The target is a glutaredoxin domain-containing protein from a legume of the 50 kb inversion clade. Its site centres on one helix and the loop that follows it, with the C-terminal tail alongside. The binder is a helical minibinder of 77 residues.

Target sequence: MEVLARLIAENPVVIFSKSTCCMSHTVKALIFSFGANPAVIEIDKMPNGHQIERALIQLGCHPSVPAVFIGQQFIGGADKVIGLNIQNKLAQLLLNAKAIFIWGK

Starting design: SNLLEKEFKRVVLARIRYFEREVEKLRGKIPKNIEDRMKEILEDIKEFLSAGVSQAMIRFQLMLFLRMLRRIQRALN

Structure prediction before any mutation:
Amino acid sequence: MEVLARLIAENPVVIFSKSTCCMSHTVKALIFSFGANPAVIEIDKMPNGHQIERALIQLGCHPSVPAVFIGQQFIGGADKVIGLNIQNKLAQLLLNAKAIFIWGK
Amino acid sequence: SNLLEKEFKRVVLARIRYFEREVEKLRGKIPKNIEDRMKEILEDIKEFLSAGVSQAMIRFQLMLFLRMLRRIQRALN
């Protein structure tokens, strides 16, 4: 939990992921396409990955990954992020979190 | 069927090589961490192509990459 809280506090966008999960990579690519470079945490490559996965499940993540935090707020999984994108709300969430790295000319 | 799948794979790999060349042209013009993320995403697509991820998902990921590439190119212009 402390490691989870620190990662969320230090990064405007955090994606908890597994290297073998296509939807986790899709969410990464979607957020990147808006000009945000998320912190991507591949829990299957971490020694404490099972602890993190249990914590995500306790937060209500089903499936456990992807789990997306923007501006220190739990947004949800792939369905939620894709839904926000369809509603044209994802860009504003990223802007509000100061996550966008691409500046206007 | 099998022939169409092999042709799809060839077309996707050709598109990825084009994208790799475009990323190489950006070396020194964009932050290293952004360049590295772009290369990582292209490697992800290659891995999912070889793993048999659906054609619809592969096409979607290629479209997302093209959108980001064009956005960066416009920012540098």
């Amino acid at each position: 939990m402390e490691v989870l809280a620190r990662l969320i506090a230090e990064n405007p966008v955090v994606i908890f992921s597994k290297s073998t999960c296509c939807m986790s990579h899709t969410v990464k690519a979607l957020i990147f396409s808006f000009g945000a470079n998320p912190a991507v945490i591949e829990i299957d490559k971490m020694p404490n990955g099972h602890q993190i996965e249990r914590a995500l499940i306790q937060l209500g993540c089903h499936p456990s990954v992807p789990a997306v935090f923007i501006g220190q707020q739990f947004i949800g999984g792939a369905d939620k992020v894709i839904g926000l994108n369809i509603q044209n709300k994802l860009a504003q969430l990223l802007l509000n979190a100061k996550a966008i790295f691409i500046w206007g000319k | 069927s099998n022939l169409l799948e092999k042709e799809f794979k060839r077309v996707v790999l050709a598109r990825i090589r084009y994208f790799e060349r475009e990323v190489e042209k950006l070396r020194g013009k964009i932050p290293k961490n952004i360049e590295d993320r772009m290369k990582e995403i292209l490697e992800d697509i290659k891995e999912f192509l070889s793993a048999g991820v659906s054609q619809a998902m592969i096409r979607f990921q290629l479209m997302l990459f093209l959108r980001m590439l064009r956005r960066i190119q416009r920012a540098l212009n």

At the start, the binder's second and third helices lay along the target helix, from C22 and H25 at one end, past K28, to F32 and S33 at the other. The structures and the changes in binding described here were all computed, not measured.

## Position 37: arginine to lysine

The verdict on R37→K was sharply reduced predicted binding, and the starting design stood. The binder's arginine had rested against target K28 and F32 and hydrogen-bonded to target N37 and the P38 backbone. Lysine kept F32 and the backbone bond but lost K28 and N37, while binder M68 slipped away from target G35 and F101. Since the charge was conserved, the missing ingredient was probably the flat guanidinium group, which can donate hydrogen bonds in several directions.

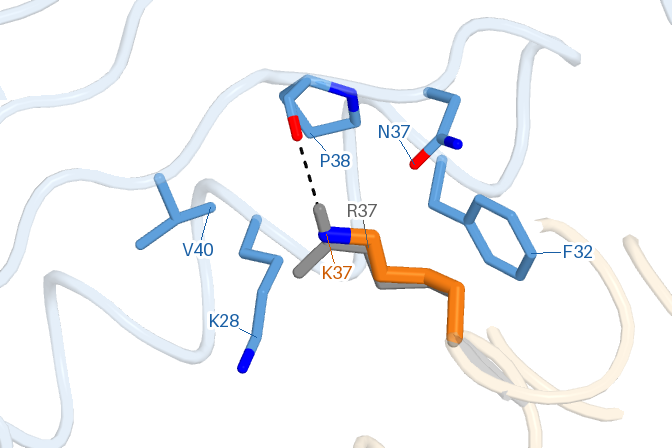
R37→K, with the old side chain in gray, the new one in orange, and target K28, F32, N37, P38 and V40 in blue. Only one of the repeated predictions is pictured each time, with dashes for its possible hydrogen bonds; a bond that most other predictions lack is treated as absent in the text.

## Position 75: alanine to serine

A75→S was predicted to impair binding severely and was dropped. This alanine, near the end of the third helix, had only grazed target I102, W103 and K105. The mutant could not be placed reliably on the target, so there were no new contacts to explain the loss.

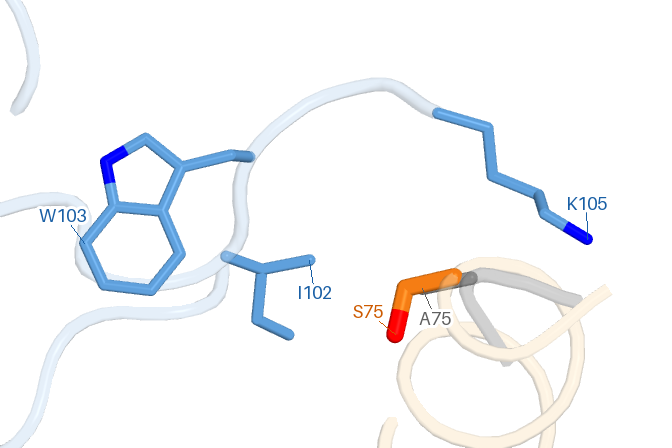
A75→S laid onto the earlier design's pose, near target I102, W103 and K105.

## Position 75: alanine to aspartate

For the A75→D mutant, modelled binding deteriorated greatly, and alanine stayed. Again no trustworthy complex emerged, although target K105 might have offered an opposite charge. Both results suggest that polar groups sit poorly beside target I102 and W103, or that weaker helix formers unsettle the binder's end.

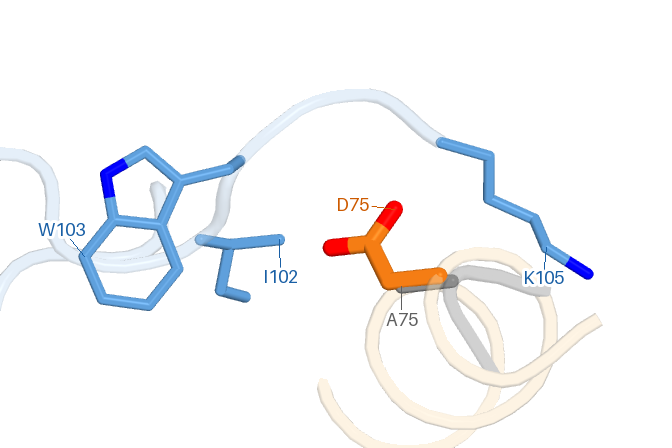
A75→D laid onto the earlier design's pose, near target I102, W103 and K105.

## Position 34: isoleucine to tryptophan

I34→W improved predicted affinity and became the best design so far. Isoleucine, early in the second helix, had touched target F32, N37 and F101. The indole kept these and also reached G35, A36 and W103. Binder I30 and P31 now met target W103, and a backbone hydrogen bond linked binder N33 to target N37, although binder M68 lost target F101 and I102. A broad ring seemed better suited to spanning the target's loop and tail.

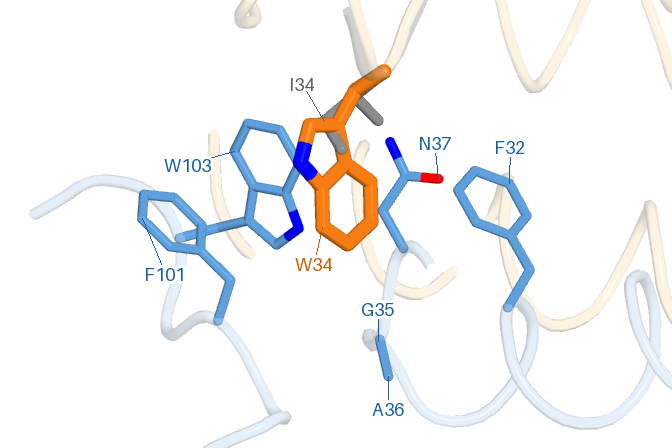
I34→W with target F32, G35, A36, N37, F101 and W103.

## Position 68: methionine to alanine

The M68→A form was predicted to bind better than the best design so far and was carried forward with W34. Methionine, on the third helix, had contacted target F32, S33 and G35. Alanine gave up G35 alone, and binder I72 came into contact with target F32. Removing bulk probably let this helix settle more closely against the ring.

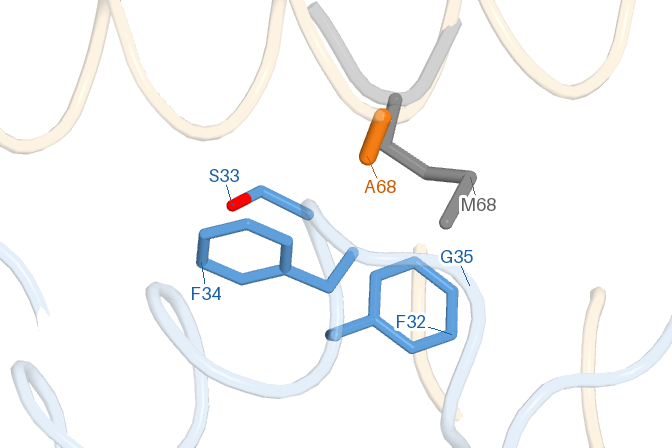
M68→A with target F32, S33, F34 and G35.

## Position 34: tryptophan to phenylalanine

The computed verdict on W34→F was essentially unchanged binding, so tryptophan stayed. Phenylalanine lost target A36 but still covered F32, G35, N37, F101 and W103. The advantage over isoleucine therefore seemed to come from an aromatic surface, with no special need for the indole.

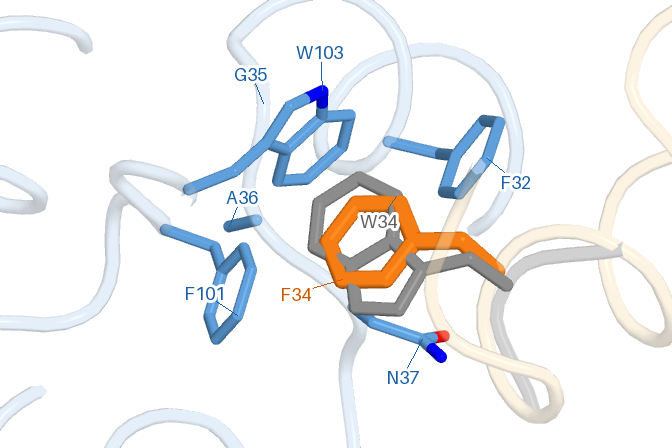
W34→F with target F32, G35, A36, N37, F101 and W103.

## Position 54: serine to aspartate

S54→D was a wash in the prediction and was not kept. In this loop between the binder's second and third helices, neither residue made a lasting contact with the target, which probably explains why the added charge was tolerated.

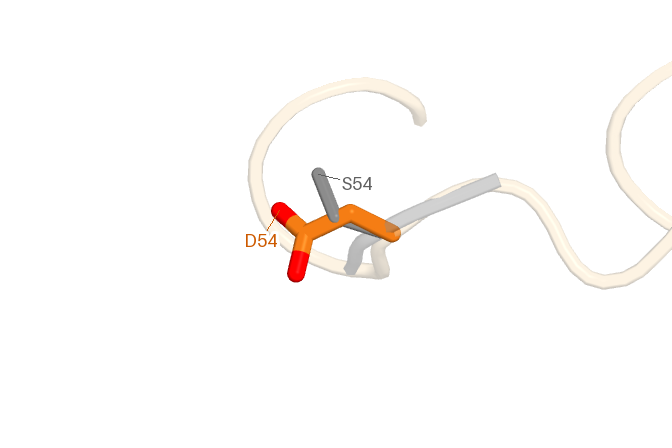
S54→D, with no target residue close enough to be drawn.

## Position 57: methionine to isoleucine

For M57→I, binding was expected to persist at about the same level, and methionine remained. From the third helix it had only brushed target C22, M23 and T26, and isoleucine still brushed C22 and T26. There was apparently little packing to lose.

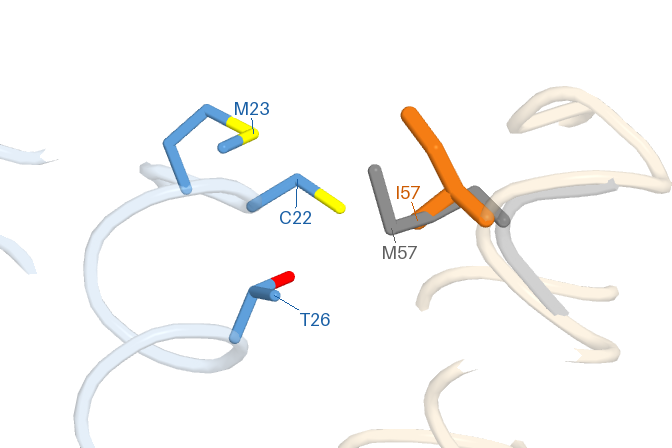
M57→I with target C22, M23 and T26.

## Position 68: alanine to arginine

A68→R greatly weakened predicted affinity and was discarded. Alanine had sat directly against target F32 and S33, whereas the mutant yielded no dependable binding arrangement. A long, charged side chain presumably found neither room nor enough solvent there.

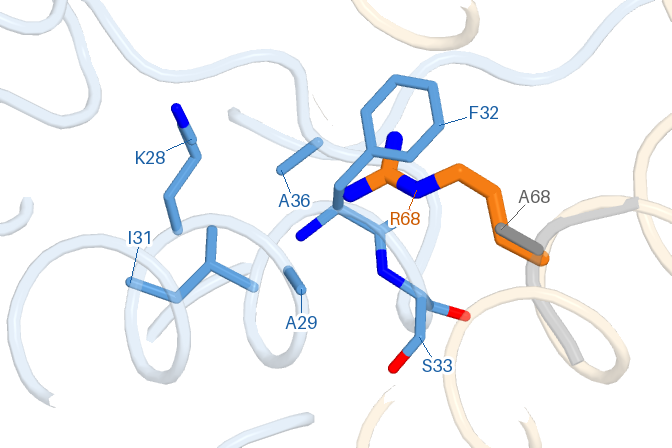
A68→R laid onto the earlier design's pose, with target K28, A29, I31, F32, S33 and A36.

## Position 60: phenylalanine to leucine

In the model, F60→L performed on a par with the best design so far, which was retained. The ring, on the third helix, had leaned on target T26. Leucine scarcely reached it, and binder I41 lost its contact with target A29. Neither loss appeared to cost much.

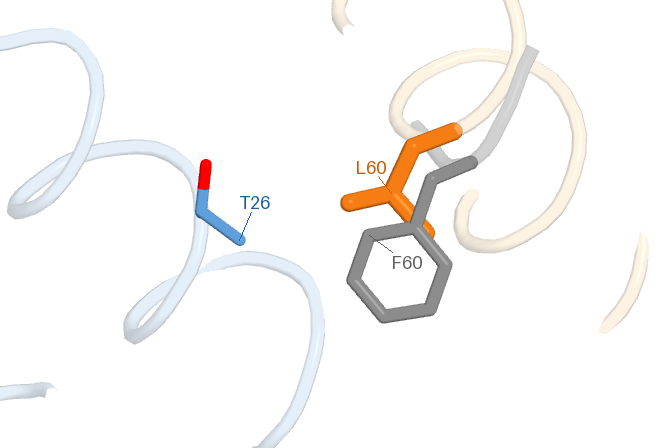
F60→L with target T26.

## Position 67: arginine to lysine

The verdict on R67→K was no real change in predicted binding, and arginine stayed. It had skimmed target S33 and F34 from the third helix, while lysine rested more firmly on S33. Unlike binder position 37, this one seemed to have no particular use for a guanidinium group.

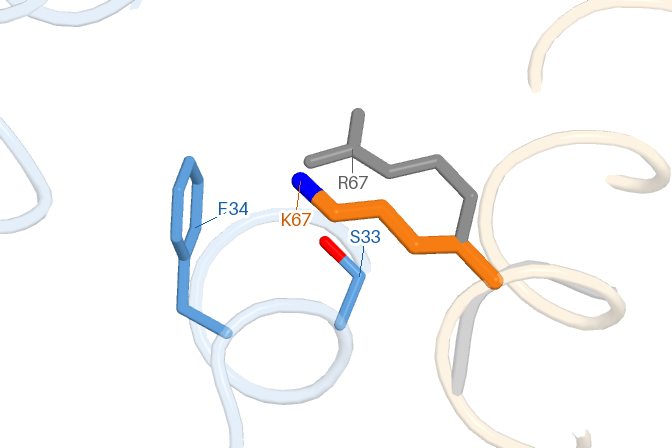
R67→K with target S33 and F34.

## Position 40: glutamate to tryptophan

E40→W brought a predicted impairment and was set aside. The glutamate, on the second helix, had formed a salt bridge with target K28. Tryptophan lay against target V40 and E42 instead, and that packing apparently did not repay the lost charge pair.

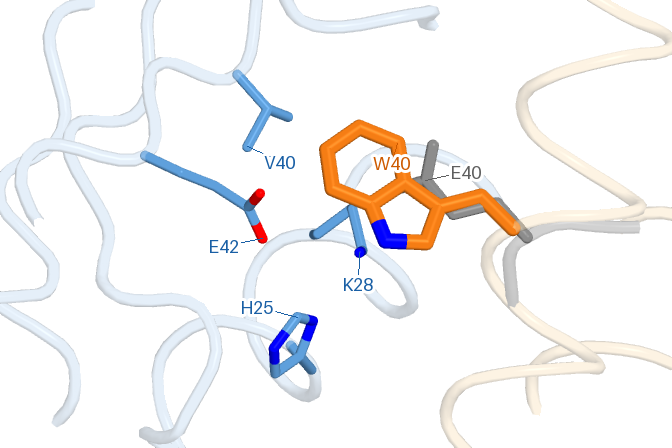
E40→W with target H25, K28, V40 and E42.

## Position 68: alanine to leucine

For the A68→L mutant, computed binding fell steeply, so alanine was retained. Leucine touched target F32 and S33 just as alanine had, but binder I72 no longer reached F32. With methionine, arginine and leucine all trailing alanine, size looked like the common problem: even a hydrophobic side chain may prop the helix away.

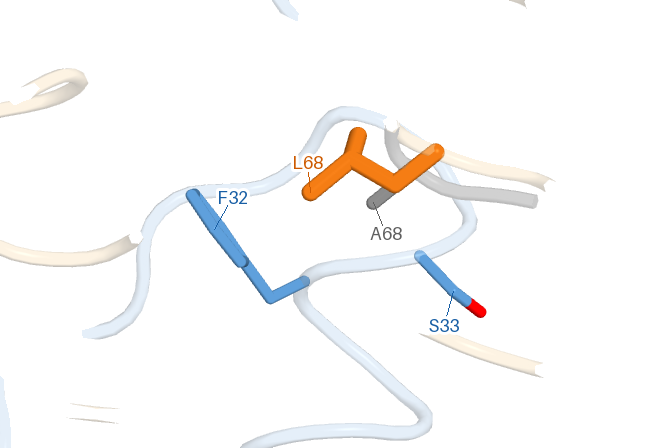
A68→L with target F32 and S33.

## Position 37: arginine to valine

R37→V weakened modelled affinity by a wide margin and was rejected. Arginine had lain against target K28, F32, N37 and V40, with hydrogen bonds to N37 and the P38 backbone. Valine kept only F32, and the backbone bond between binder N33 and target N37 also disappeared. Removing a positive charge beside target K28 was seemingly poor compensation for losing that network.

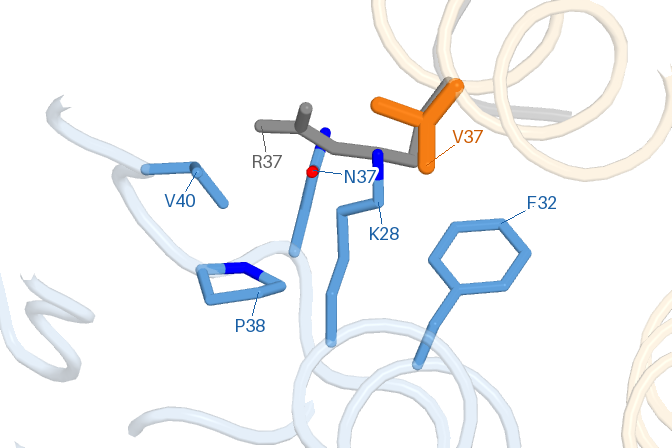
R37→V with target K28, F32, N37, P38 and V40.

## Position 53: valine to leucine

The V53→L form was predicted to bind about as well as the best design so far and was not adopted. Both side chains reached target C22 from the binder's loop. Binder E40 gained some packing against target K28, without evident benefit.

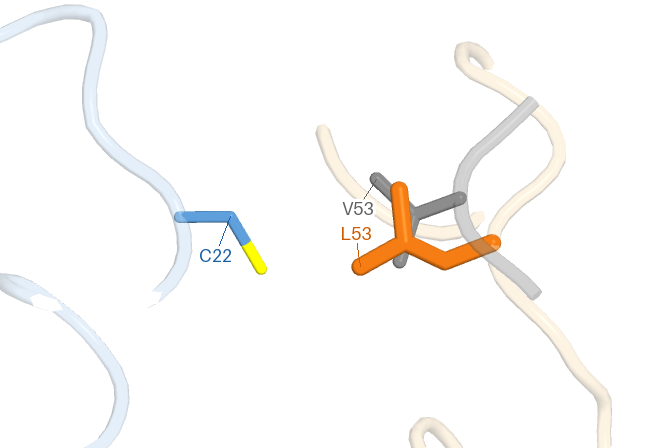
V53→L with target C22.

## Position 41: isoleucine to valine

The computed verdict on I41→V was reduced binding, and isoleucine stayed. From the middle of the second helix it had pressed on target A29 and F32. Valine, one carbon shorter, lost F32 and only grazed A29. Since the A29 contact had proved dispensable in F60→L, losing F32 was the likelier cause.

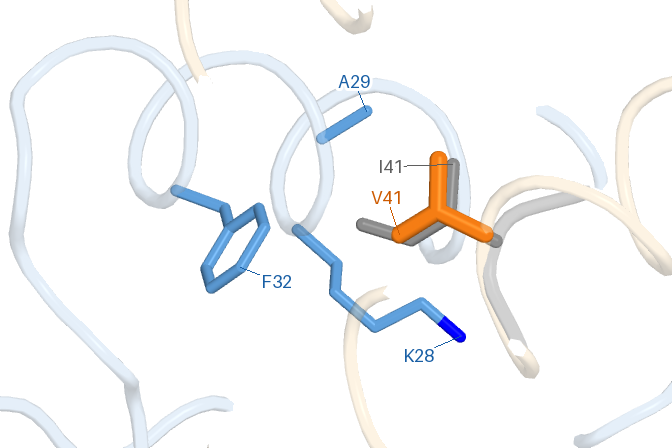
I41→V with target K28, A29 and F32.

## Position 48: phenylalanine to aspartate

F48→D gave a predicted improvement and became the best design so far. Phenylalanine, late in the second helix, had rested on target C22 and H25. Aspartate preserved both contacts and added a hydrogen bond to H25, while binder D44 lost its own bond to that histidine and binder E40 gained packing against target K28. The histidine thus changed partners, and may have been better served by a carboxylate at this position.

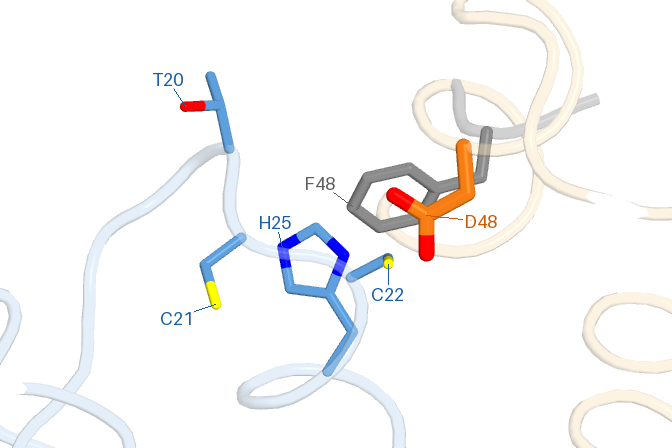
F48→D with target T20, C21, C22 and H25.

## The resulting design

The best design overall was I34→W + M68→A + F48→D. It was predicted to bind far better than the start, with a confidently modelled interface.

Final design: SNLLEKEFKRVVLARIRYFEREVEKLRGKIPKNWEDRMKEILEDIKEDLSAGVSQAMIRFQLMLFLRALRRIQRALN

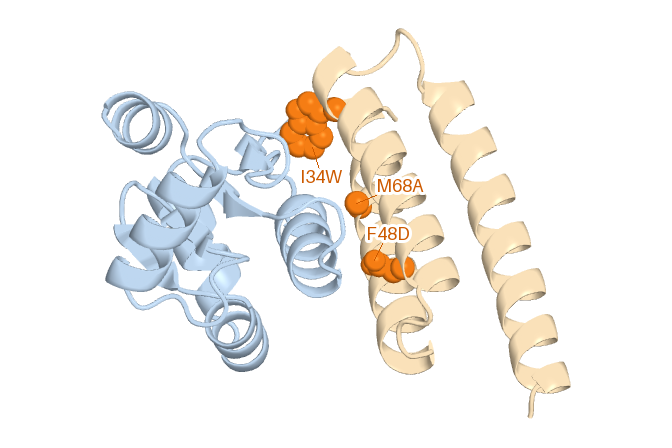
The whole final complex, with the target in pale blue, the binder in pale orange, and the side chains that differ from the start as orange spheres.

## What this target wants

The predictions favored a binder that closely surrounds target F32. That meant an aromatic residue at binder position 34, either tryptophan or phenylalanine, extending to target F101 and W103. It also meant the full reach of isoleucine at binder position 41, and alanine at 68, small enough to let binder I72 join in.

Among the polar contacts, they favored arginine at binder position 37 for target N37 and the P38 backbone, glutamate at 40 for target K28, and aspartate at 48 for target H25. Binder positions 53, 54, 57, 60 and 67 each tolerated the one swap tried.

The changes predicted to cost most were bulk at binder position 68, serine or aspartate at 75, and replacing R37, even with lysine. Shortening binder I41 or trading the E40 salt bridge for a ring carried smaller but clear predicted penalties.